User: The target is an N-acetyltransferase from Actinomycetota.

Target sequence: MQFVPDDFDPPLSLETDDFRLEPLGPEHNERDHGAWMSSIDHIHATPGFPDGNWPTAMSLERNLEDLEMHARHFVERIGFTYSVLDGDDVVGCVYIYPTKLDDHDADVSSWVTERRASLDAPLWQAVSAWIADVWPFASPRYDGR

Starting minibinder: QRRLSRRERRREGRKRRARKRKRRAKQMMPWLGRIFTRALASGMSEERAAALVGDLLEAYIAVLRSQIEADLAE

Structure prediction before any mutation:
């Protein structure tokens, strides 16, 4: 079963007054690595992340490999990751991937940096609306804020 | 206005999917260009940036071929 229909066009952006989303790729590596490395405990406390192995400290080169993987997943249409930006700064990330849960058709998760913790609820609200309006999922899982 | 046959409905679906593939292709090329230029600006070597974009393009072509093949088998 394919994750999204052949005729679905994943968006290349989401713009708001406070932040914007664009597909996560290798060009974000230093900023993305710095953002989540500064926020490891904060992300573990974020809904959707408490029991996961990531984030765990890793090298910049190891992070680059992960970002290359996310860019490839996006093109292959098997999972979609977006960097959350405020100006030039990476302030968070959004993941839209297949789920193993029987009663859901996608897992959505997101984090923001500890320094920008106040963006967490607005991001959740914007992404929730975006998923409902644009994406082809009937029963996405996106742990609430 | 007459109802479409099963064969006619399948043909219209294939036409719709082909139009969407065309639109997506027009968006993909500028996006790959932005990936290349932004990777260079962030300090990636030209050789690595070109390899990355090449790999992404190959993945995209494989997706296109798979979608076209599925339509032809319909």
């Amino acid at each position: 079963m394919q994750f999204v229909p052949d005729d679905f066009d994943p968006p290349l952006s989401l713009e708001t007054d406070d932040f914007r989303l664009e597909p996560l790729g290798p060009e974000h590596n230093e900023r993305d690595h710095g953002a989540w490395m500064s926020s490891i405990d904060h992300i573990h406390a974020t809904p959707g992340f408490p029991d996961g192995n990531w984030p765990t400290a890793m090298s910049l080169e190891r992070n680059l490999e992960d970002l290359e993987m996310h860019a490839r997943h996006f093109v292959e249409r098997i999972g979609f990751t977006y960097s959350v930006l405020d100006g030039d700064d990476v302030v968070g990330c959004v993941y839209i991937y297949p789920t193993k849960l029987d009663d859901h058709d996608a897992d959505v998760s997101s984090w923001v940096t500890e320094r920008r913790a106040s963006l967490d609820a607005p991001l959740w609200q914007a992404v929730s609306a975006w998923i409902a309006d644009v994406w082809p999922f009937a029963s996405p899982r996106y742990d609430g804020r | 206005q007459r109802r479409l046959s099963r064969r006619e409905r399948r043909r219209e679906g294939r036409k719709r999917r082909a139009r969407k593939r065309k639109r997506r292709a027009k968006q993909m090329m500028p996006w790959l260009g932005r990936i290349f230029t932004r990777a260079l600006a962030s300090g990636m070597s030209e050789e690595r940036a070109a390899a990355l974009v090449g790999d992404l393009l190959e993945a995209y072509i494989a997706v296109l071929r798979s979608q076209i093949e599925a339509d032809l088998a319909e």

Advisor: Every structure and every shift in binding discussed here is a prediction, not a measurement.

User: The first round changes the binder's Q to T at position 67, in helix 2, where Q67 rests against the target's D6. Does that help or hurt?

Advisor: It is predicted to hurt, and no reliable bound arrangement emerges. Threonine is shorter, so it may fall short of D6, and its branching suits a helix less well. The starting design remains the template, the best design so far, on which each round builds.

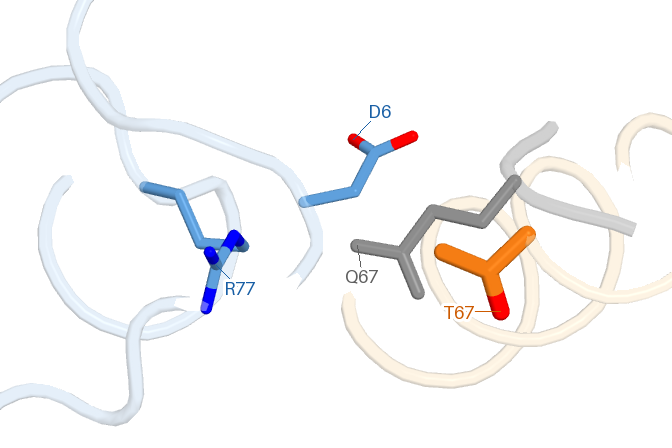
Q to T at position 67, with the old side chain in gray, the new one in orange and target residues D6 and R77 in blue. In every panel, a dashed line is a polar contact in that particular model; the text goes by what most predictions agree on, which may be fewer bonds.

User: Next is R to E at position 24, in helix 1. R24 hydrogen-bonds to the target's backbone at D6 and F8, forms a salt bridge with its D9 and lies near its like-charged R77. Is this favourable or unfavourable?

Advisor: Unfavourable in the prediction, with no dependable placement. Glutamate might ease repulsion from R77, but it cannot donate those hydrogen bonds and probably repels D9. R24 stays.

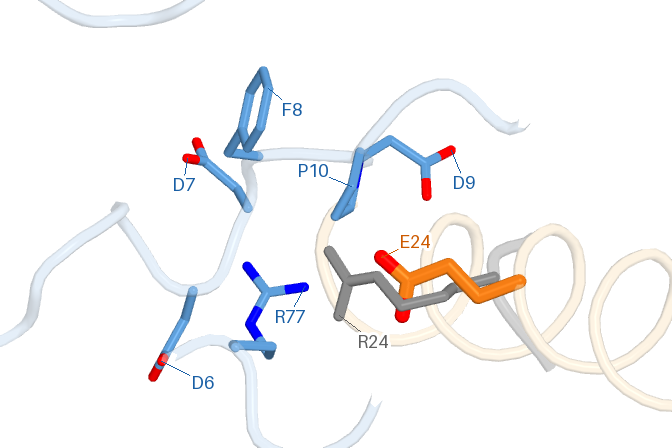
R to E at position 24, beside target residues D6, F8, D9 and R77.

User: Two changes come together in helix 2: R to L at position 48 and L to I at position 52. R48 forms salt bridges with the target's E61 and E68 and touches its L64, while L52 meets its P26. What are they likely to do to binding?

Advisor: Likely diminish it, so neither is kept. The binding geometry is uncertain. Losing the salt bridges is a plausible cost, but this round cannot separate the two changes.

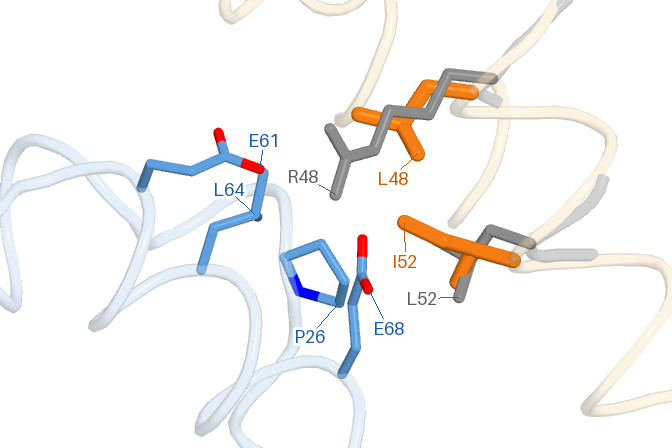
R to L at position 48 and L to I at position 52, overlaid on the template's pose near target residues P26, E61, L64 and E68.

User: A59, in helix 2, only grazes the target's R72, V75 and E76. Does A to F at position 59 give a better binder than the template?

Advisor: No, it is predicted to be far poorer and is dropped. No convincing complex forms, perhaps because a phenyl ring has too little room against the target's helix.

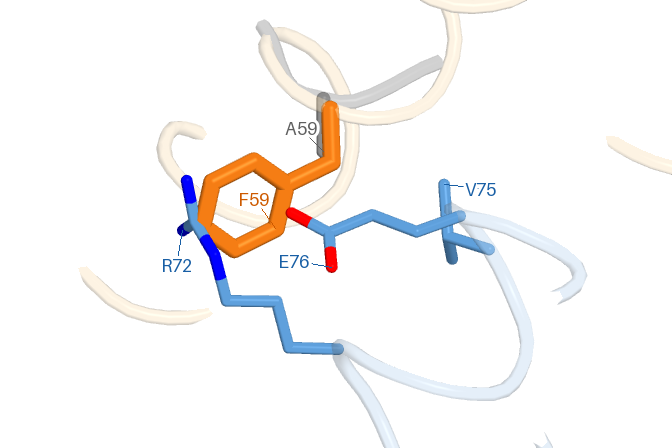
A to F at position 59, overlaid on the template's pose beside target residues R72, V75 and E76.

User: V63, also in helix 2, sits against the target's E76. With V to Q at position 63, is the design expected to keep, gain or lose binding?

Advisor: It is expected to lose binding, and its placement is unresolved. Compact valine may fit the carbon stretch of E76 better than flexible, polar glutamine does. V63 stays.

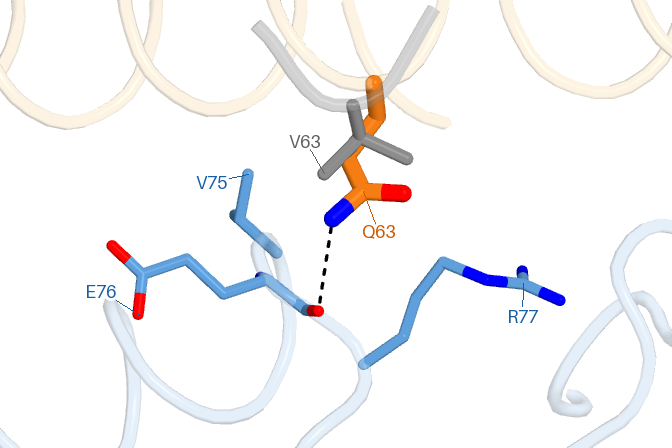
V to Q at position 63, with target residues V75, E76 and R77.

User: Now come W to K at position 31 and Q to R at position 67. W31, in helix 1, nestles against the target's P23, F74 and V75, and Q67 touches its D6. Briefly, what is the effect on binding?

Advisor: Essentially none is predicted, and the template stands. The binder docks differently, with K31 on the target's V75 and R67 near its like-charged R72. These contacts do not explain the tie, and they say little about the original arrangement.

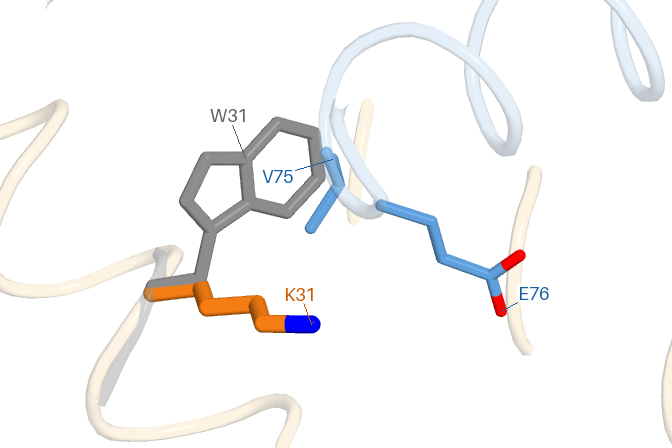
W to K at position 31, with the template overlaid on the variant's pose near target residues V75 and E76.

User: Does W to V at position 31, replacing that same ring against the target's P23, F74 and V75, help or hurt?

Advisor: It hurts, according to the prediction, and is set aside. No trustworthy docking appears. Valine is hydrophobic but probably too small to span the patch that tryptophan covers.

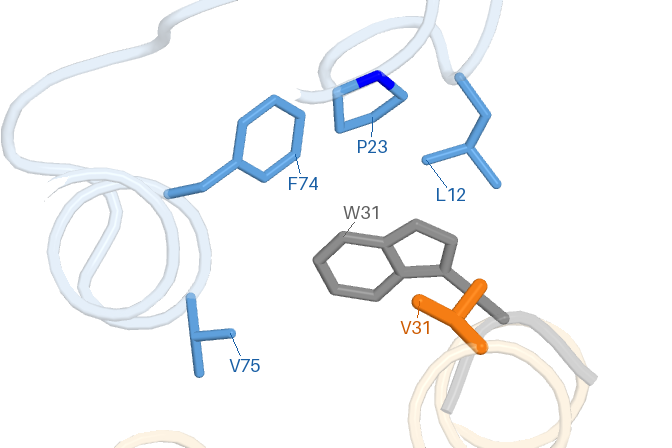
W to V at position 31, among target residues L12, P23, F74 and V75.

User: This round pairs S to Q at position 42 with L to I at position 52. S42, in helix 1, just brushes the target's E27 and E30, and L52 contacts its P26. Favourable or unfavourable?

Advisor: Neither; the prediction looks neutral, and the template is unchanged. The binder shifts so that Q42 touches the target's L12 and hydrogen-bonds to its S13 and to the backbone of both. I52 meets the target's E22 and P23. The new contacts may simply offset those given up.

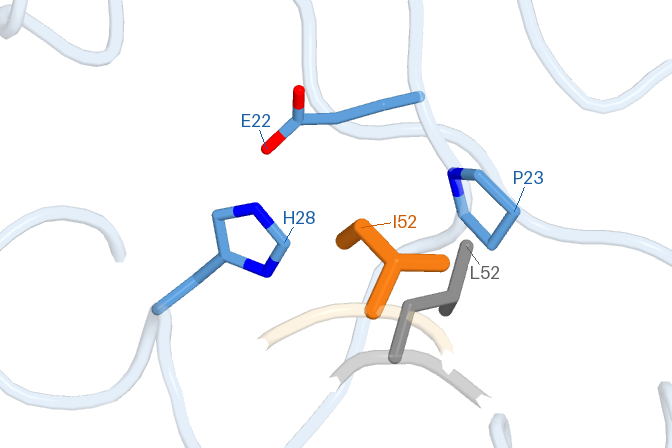
L to I at position 52, with the template overlaid on the variant's pose near target residues E22, P23 and H28.

User: What are S to Y at position 42 and Q to R at position 67 likely to do together? S42 skims the target's E27 and E30, and Q67 leans on its D6.

Advisor: Likely diminish binding greatly, so both are discarded. There is no clear bound structure. Tyrosine could crowd the target near E27, or arginine could disturb the D6 contact, but neither change is isolated.

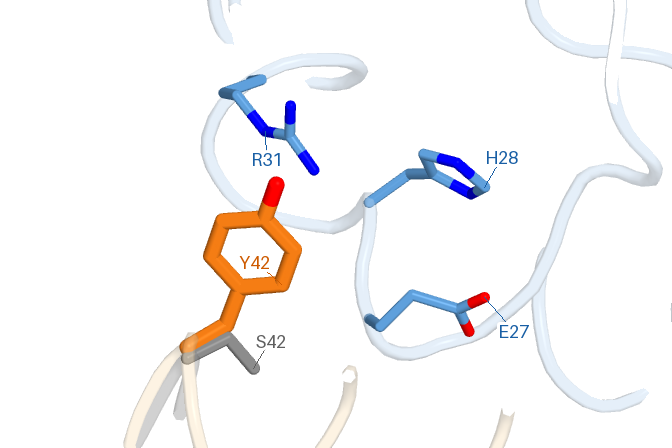
S to Y at position 42, overlaid on the template's pose beside target residues E27, H28 and R31.

User: Take L to Y at position 52, where leucine touches the target's P26. Is that version a better binder than the template?

Advisor: No, it is computed to be poorer, with no settled docking. The larger, more rigid tyrosine may not fit a space that suits leucine. L52 stays.

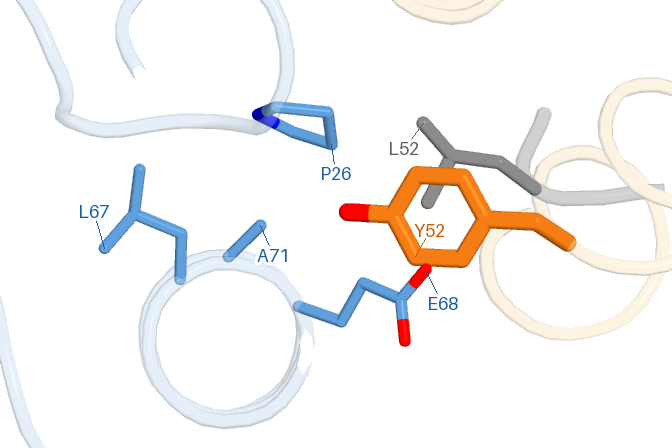
L to Y at position 52, with target residues P26, L67, E68 and A71.

User: R16, in helix 1, forms a salt bridge with the target's D7. Should R to G at position 16 keep, gain or lose binding?

Advisor: It is expected to lose a great deal, and the binder cannot be placed reliably. Glycine removes the charge pairing and may also loosen the helix. The template keeps R16.

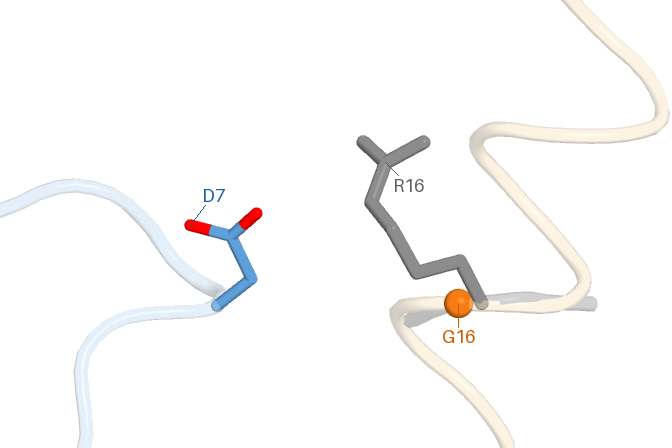
R to G at position 16, overlaid on the template's pose beside target residue D7.

User: L56, in helix 2, lies against the target's A71 and R72. Briefly, how does L to S at position 56 affect binding?

Advisor: It severely impairs predicted binding and leaves no credible complex. Small, polar serine probably cannot replace leucine's nonpolar contact with A71 and the stem of R72. L56 stays.

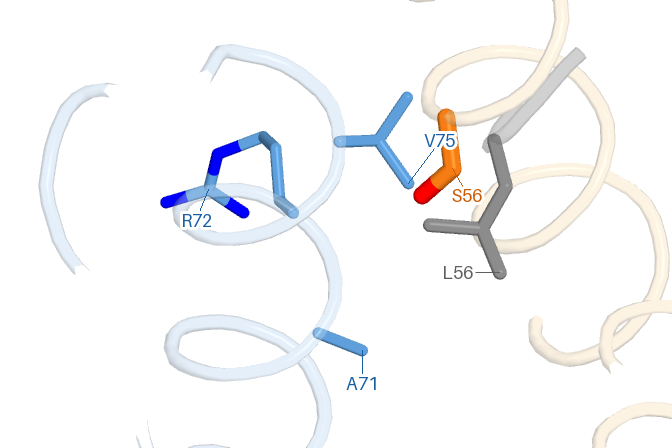
L to S at position 56, facing target residues A71, R72 and V75.

User: Next are I to V at position 35 and L to I at position 52. I35, in helix 1, hardly reaches the target's E27, while L52 meets its P26. Do they help or hurt?

Advisor: They are predicted to hurt and are not carried forward. The placement is uncertain, so contacts offer no explanation. Both changes preserve hydrophobicity, which suggests that shape matters at one or both sites.

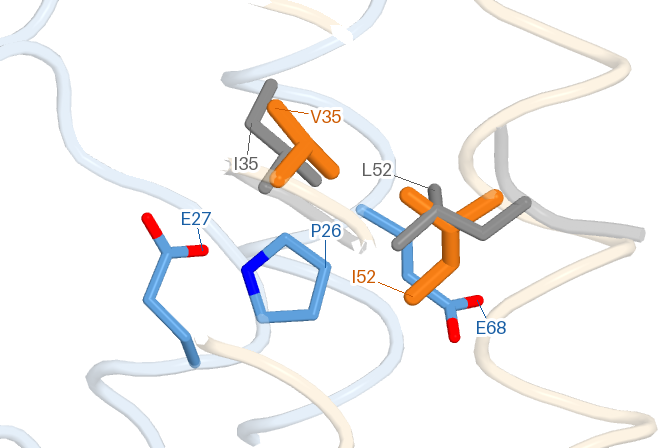
I to V at position 35 and L to I at position 52, overlaid on the template's pose near target residues P26, E27 and E68.

User: Consider R to Q at position 48 with L to E at position 56. R48 pairs with the target's E61 and E68 and touches its L64, and L56 covers its A71 and R72. Favourable or unfavourable?

Advisor: Strongly unfavourable as modelled, with no well-defined docking. Glutamine gives up the positive charge, and glutamate brings a negative one to a largely nonpolar contact. Either could contribute, and neither is kept.

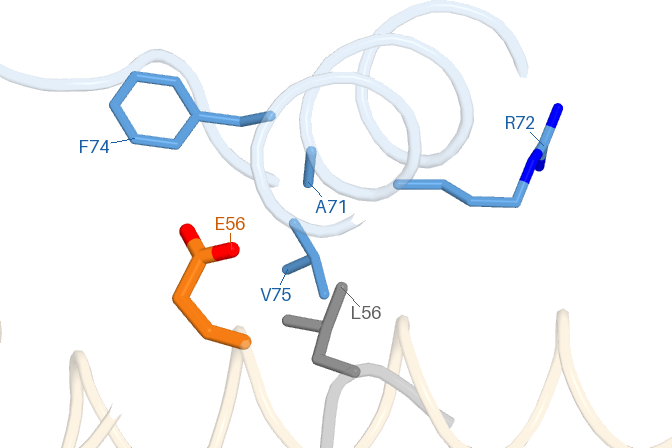
L to E at position 56, with target residues A71, R72, F74 and V75.

User: K20, in helix 1, lies against the target's D7, forms a salt bridge with it and hydrogen-bonds to its backbone. What is K to A at position 20 likely to do?

Advisor: Likely enhance binding greatly, and this variant becomes the template. A20 still touches D7, though the polar bonds are gone. The binder's R16 now also presses against D7, and its R17 against the target's D6. Alanine favours helices, and its small size may let these neighbours settle closer to the target's loop.

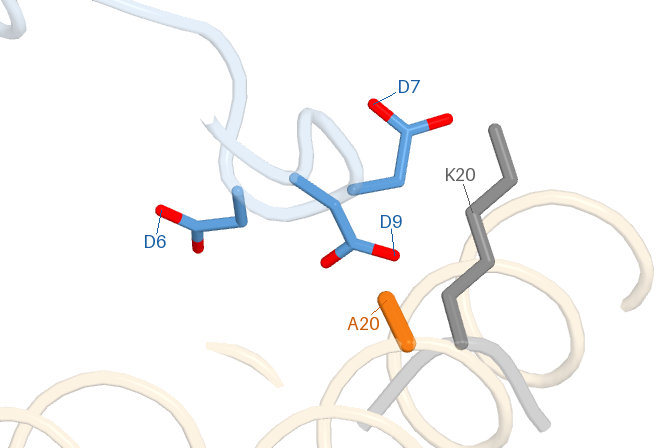
K to A at position 20, beside target residues D6, D7 and D9.

User: In this template, L52 contacts the target's P26 and E68. Does L to I at position 52 alone give a better binder?

Advisor: No, it is predicted to be far poorer. The binder docks differently, with I52 against the target's L12 and P23. Isoleucine branches closer to the backbone, which may spoil the original fit. The template keeps L52.

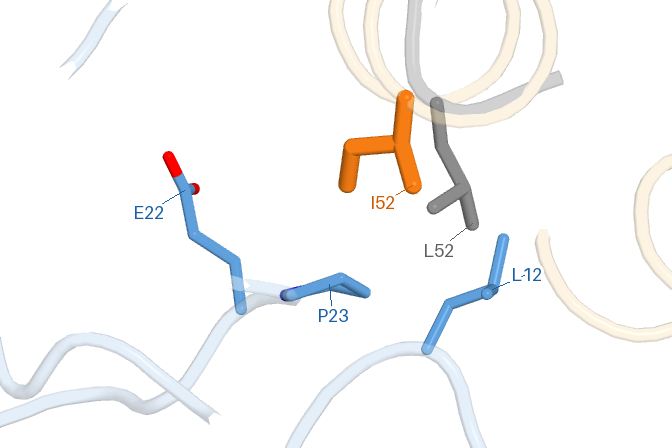
L to I at position 52, with the template overlaid on the variant's pose near target residues L12, E22 and P23.

User: L56 still rests on the target's A71 and R72. Is L to D at position 56 expected to keep, gain or lose binding?

Advisor: A large loss is expected, with no reliable placement, so L56 stays. Together with the serine and glutamate variants, this suggests that the site needs a sizeable nonpolar side chain.

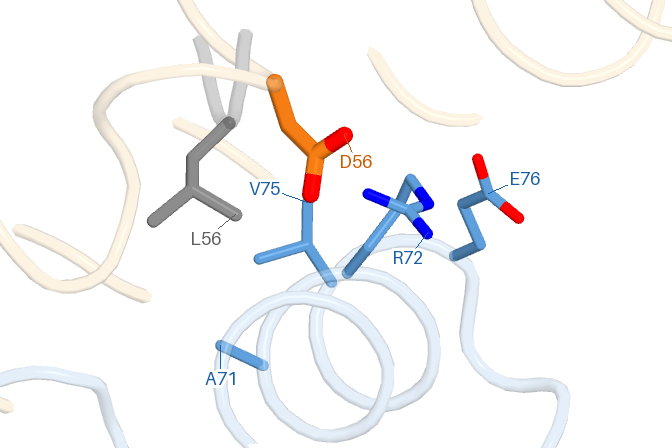
L to D at position 56, facing target residues A71, R72, V75 and E76.

User: In helix 1, W to Y at position 31 comes with A to L at position 39. W31 contacts the target's P23, F74 and V75, while A39 scarcely reaches its E27. Briefly, what happens to binding?

Advisor: Predicted binding improves, and both changes enter the template. Y31 retains only the P23 contact, while L39 reaches the target's P26 and E27. Elsewhere, the binder's R24 gains close contact with the target's D9, and its M44 leaves the target's L64. Leucine may fill a gap while tyrosine preserves some aromatic contact, but neither can be credited alone.

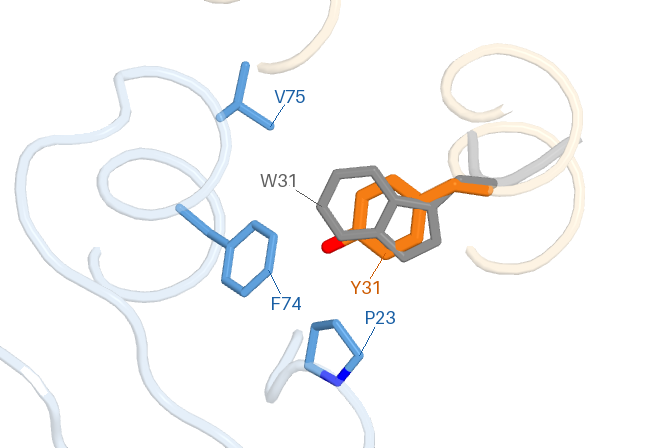
W to Y at position 31, with target residues P23, F74 and V75.

User: Which design is best overall?

Advisor: The one carrying K to A at position 20, W to Y at position 31 and A to L at position 39. It is predicted to bind far better than the start, with a confidently modelled interface.

Final sequence: QRRLSRRERRREGRKRRARARKRRAKQMMPYLGRIFTRLLASGMSEERAAALVGDLLEAYIAVLRSQIEADLAE

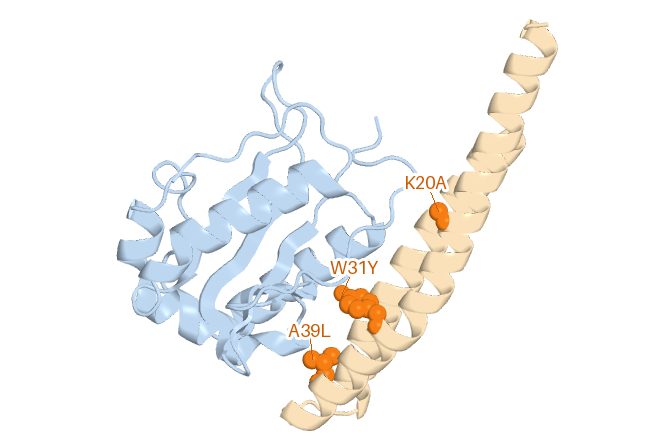
The final complex, with the target in pale blue, the binder in pale orange and side chains that differ from the start as orange spheres.

User: What does this target want from a binder?

Advisor: The predictions favour positive charge facing the target's acidic loop at D6, D7 and D9, supplied by the binder's R16, R17, R23 and R24 around a small A20. Further along helix 1, they favour tyrosine at 31 together with leucine at 39, against the target's P23, P26 and E27, while the binder's R38 pairs with the target's E22.

On helix 2, they favour leucines at 52 and 56 against the target's E68, A71 and R72, a small residue at 59, compact valine at 63 and glutamine at 67. The binder's R48 pairs with the target's E61, though no round isolates its contribution.

They argue against removing or reversing the charges at binder positions 16 and 24, valine at 31, isoleucine or tyrosine at 52, polar or acidic residues at 56, and bulk at 59.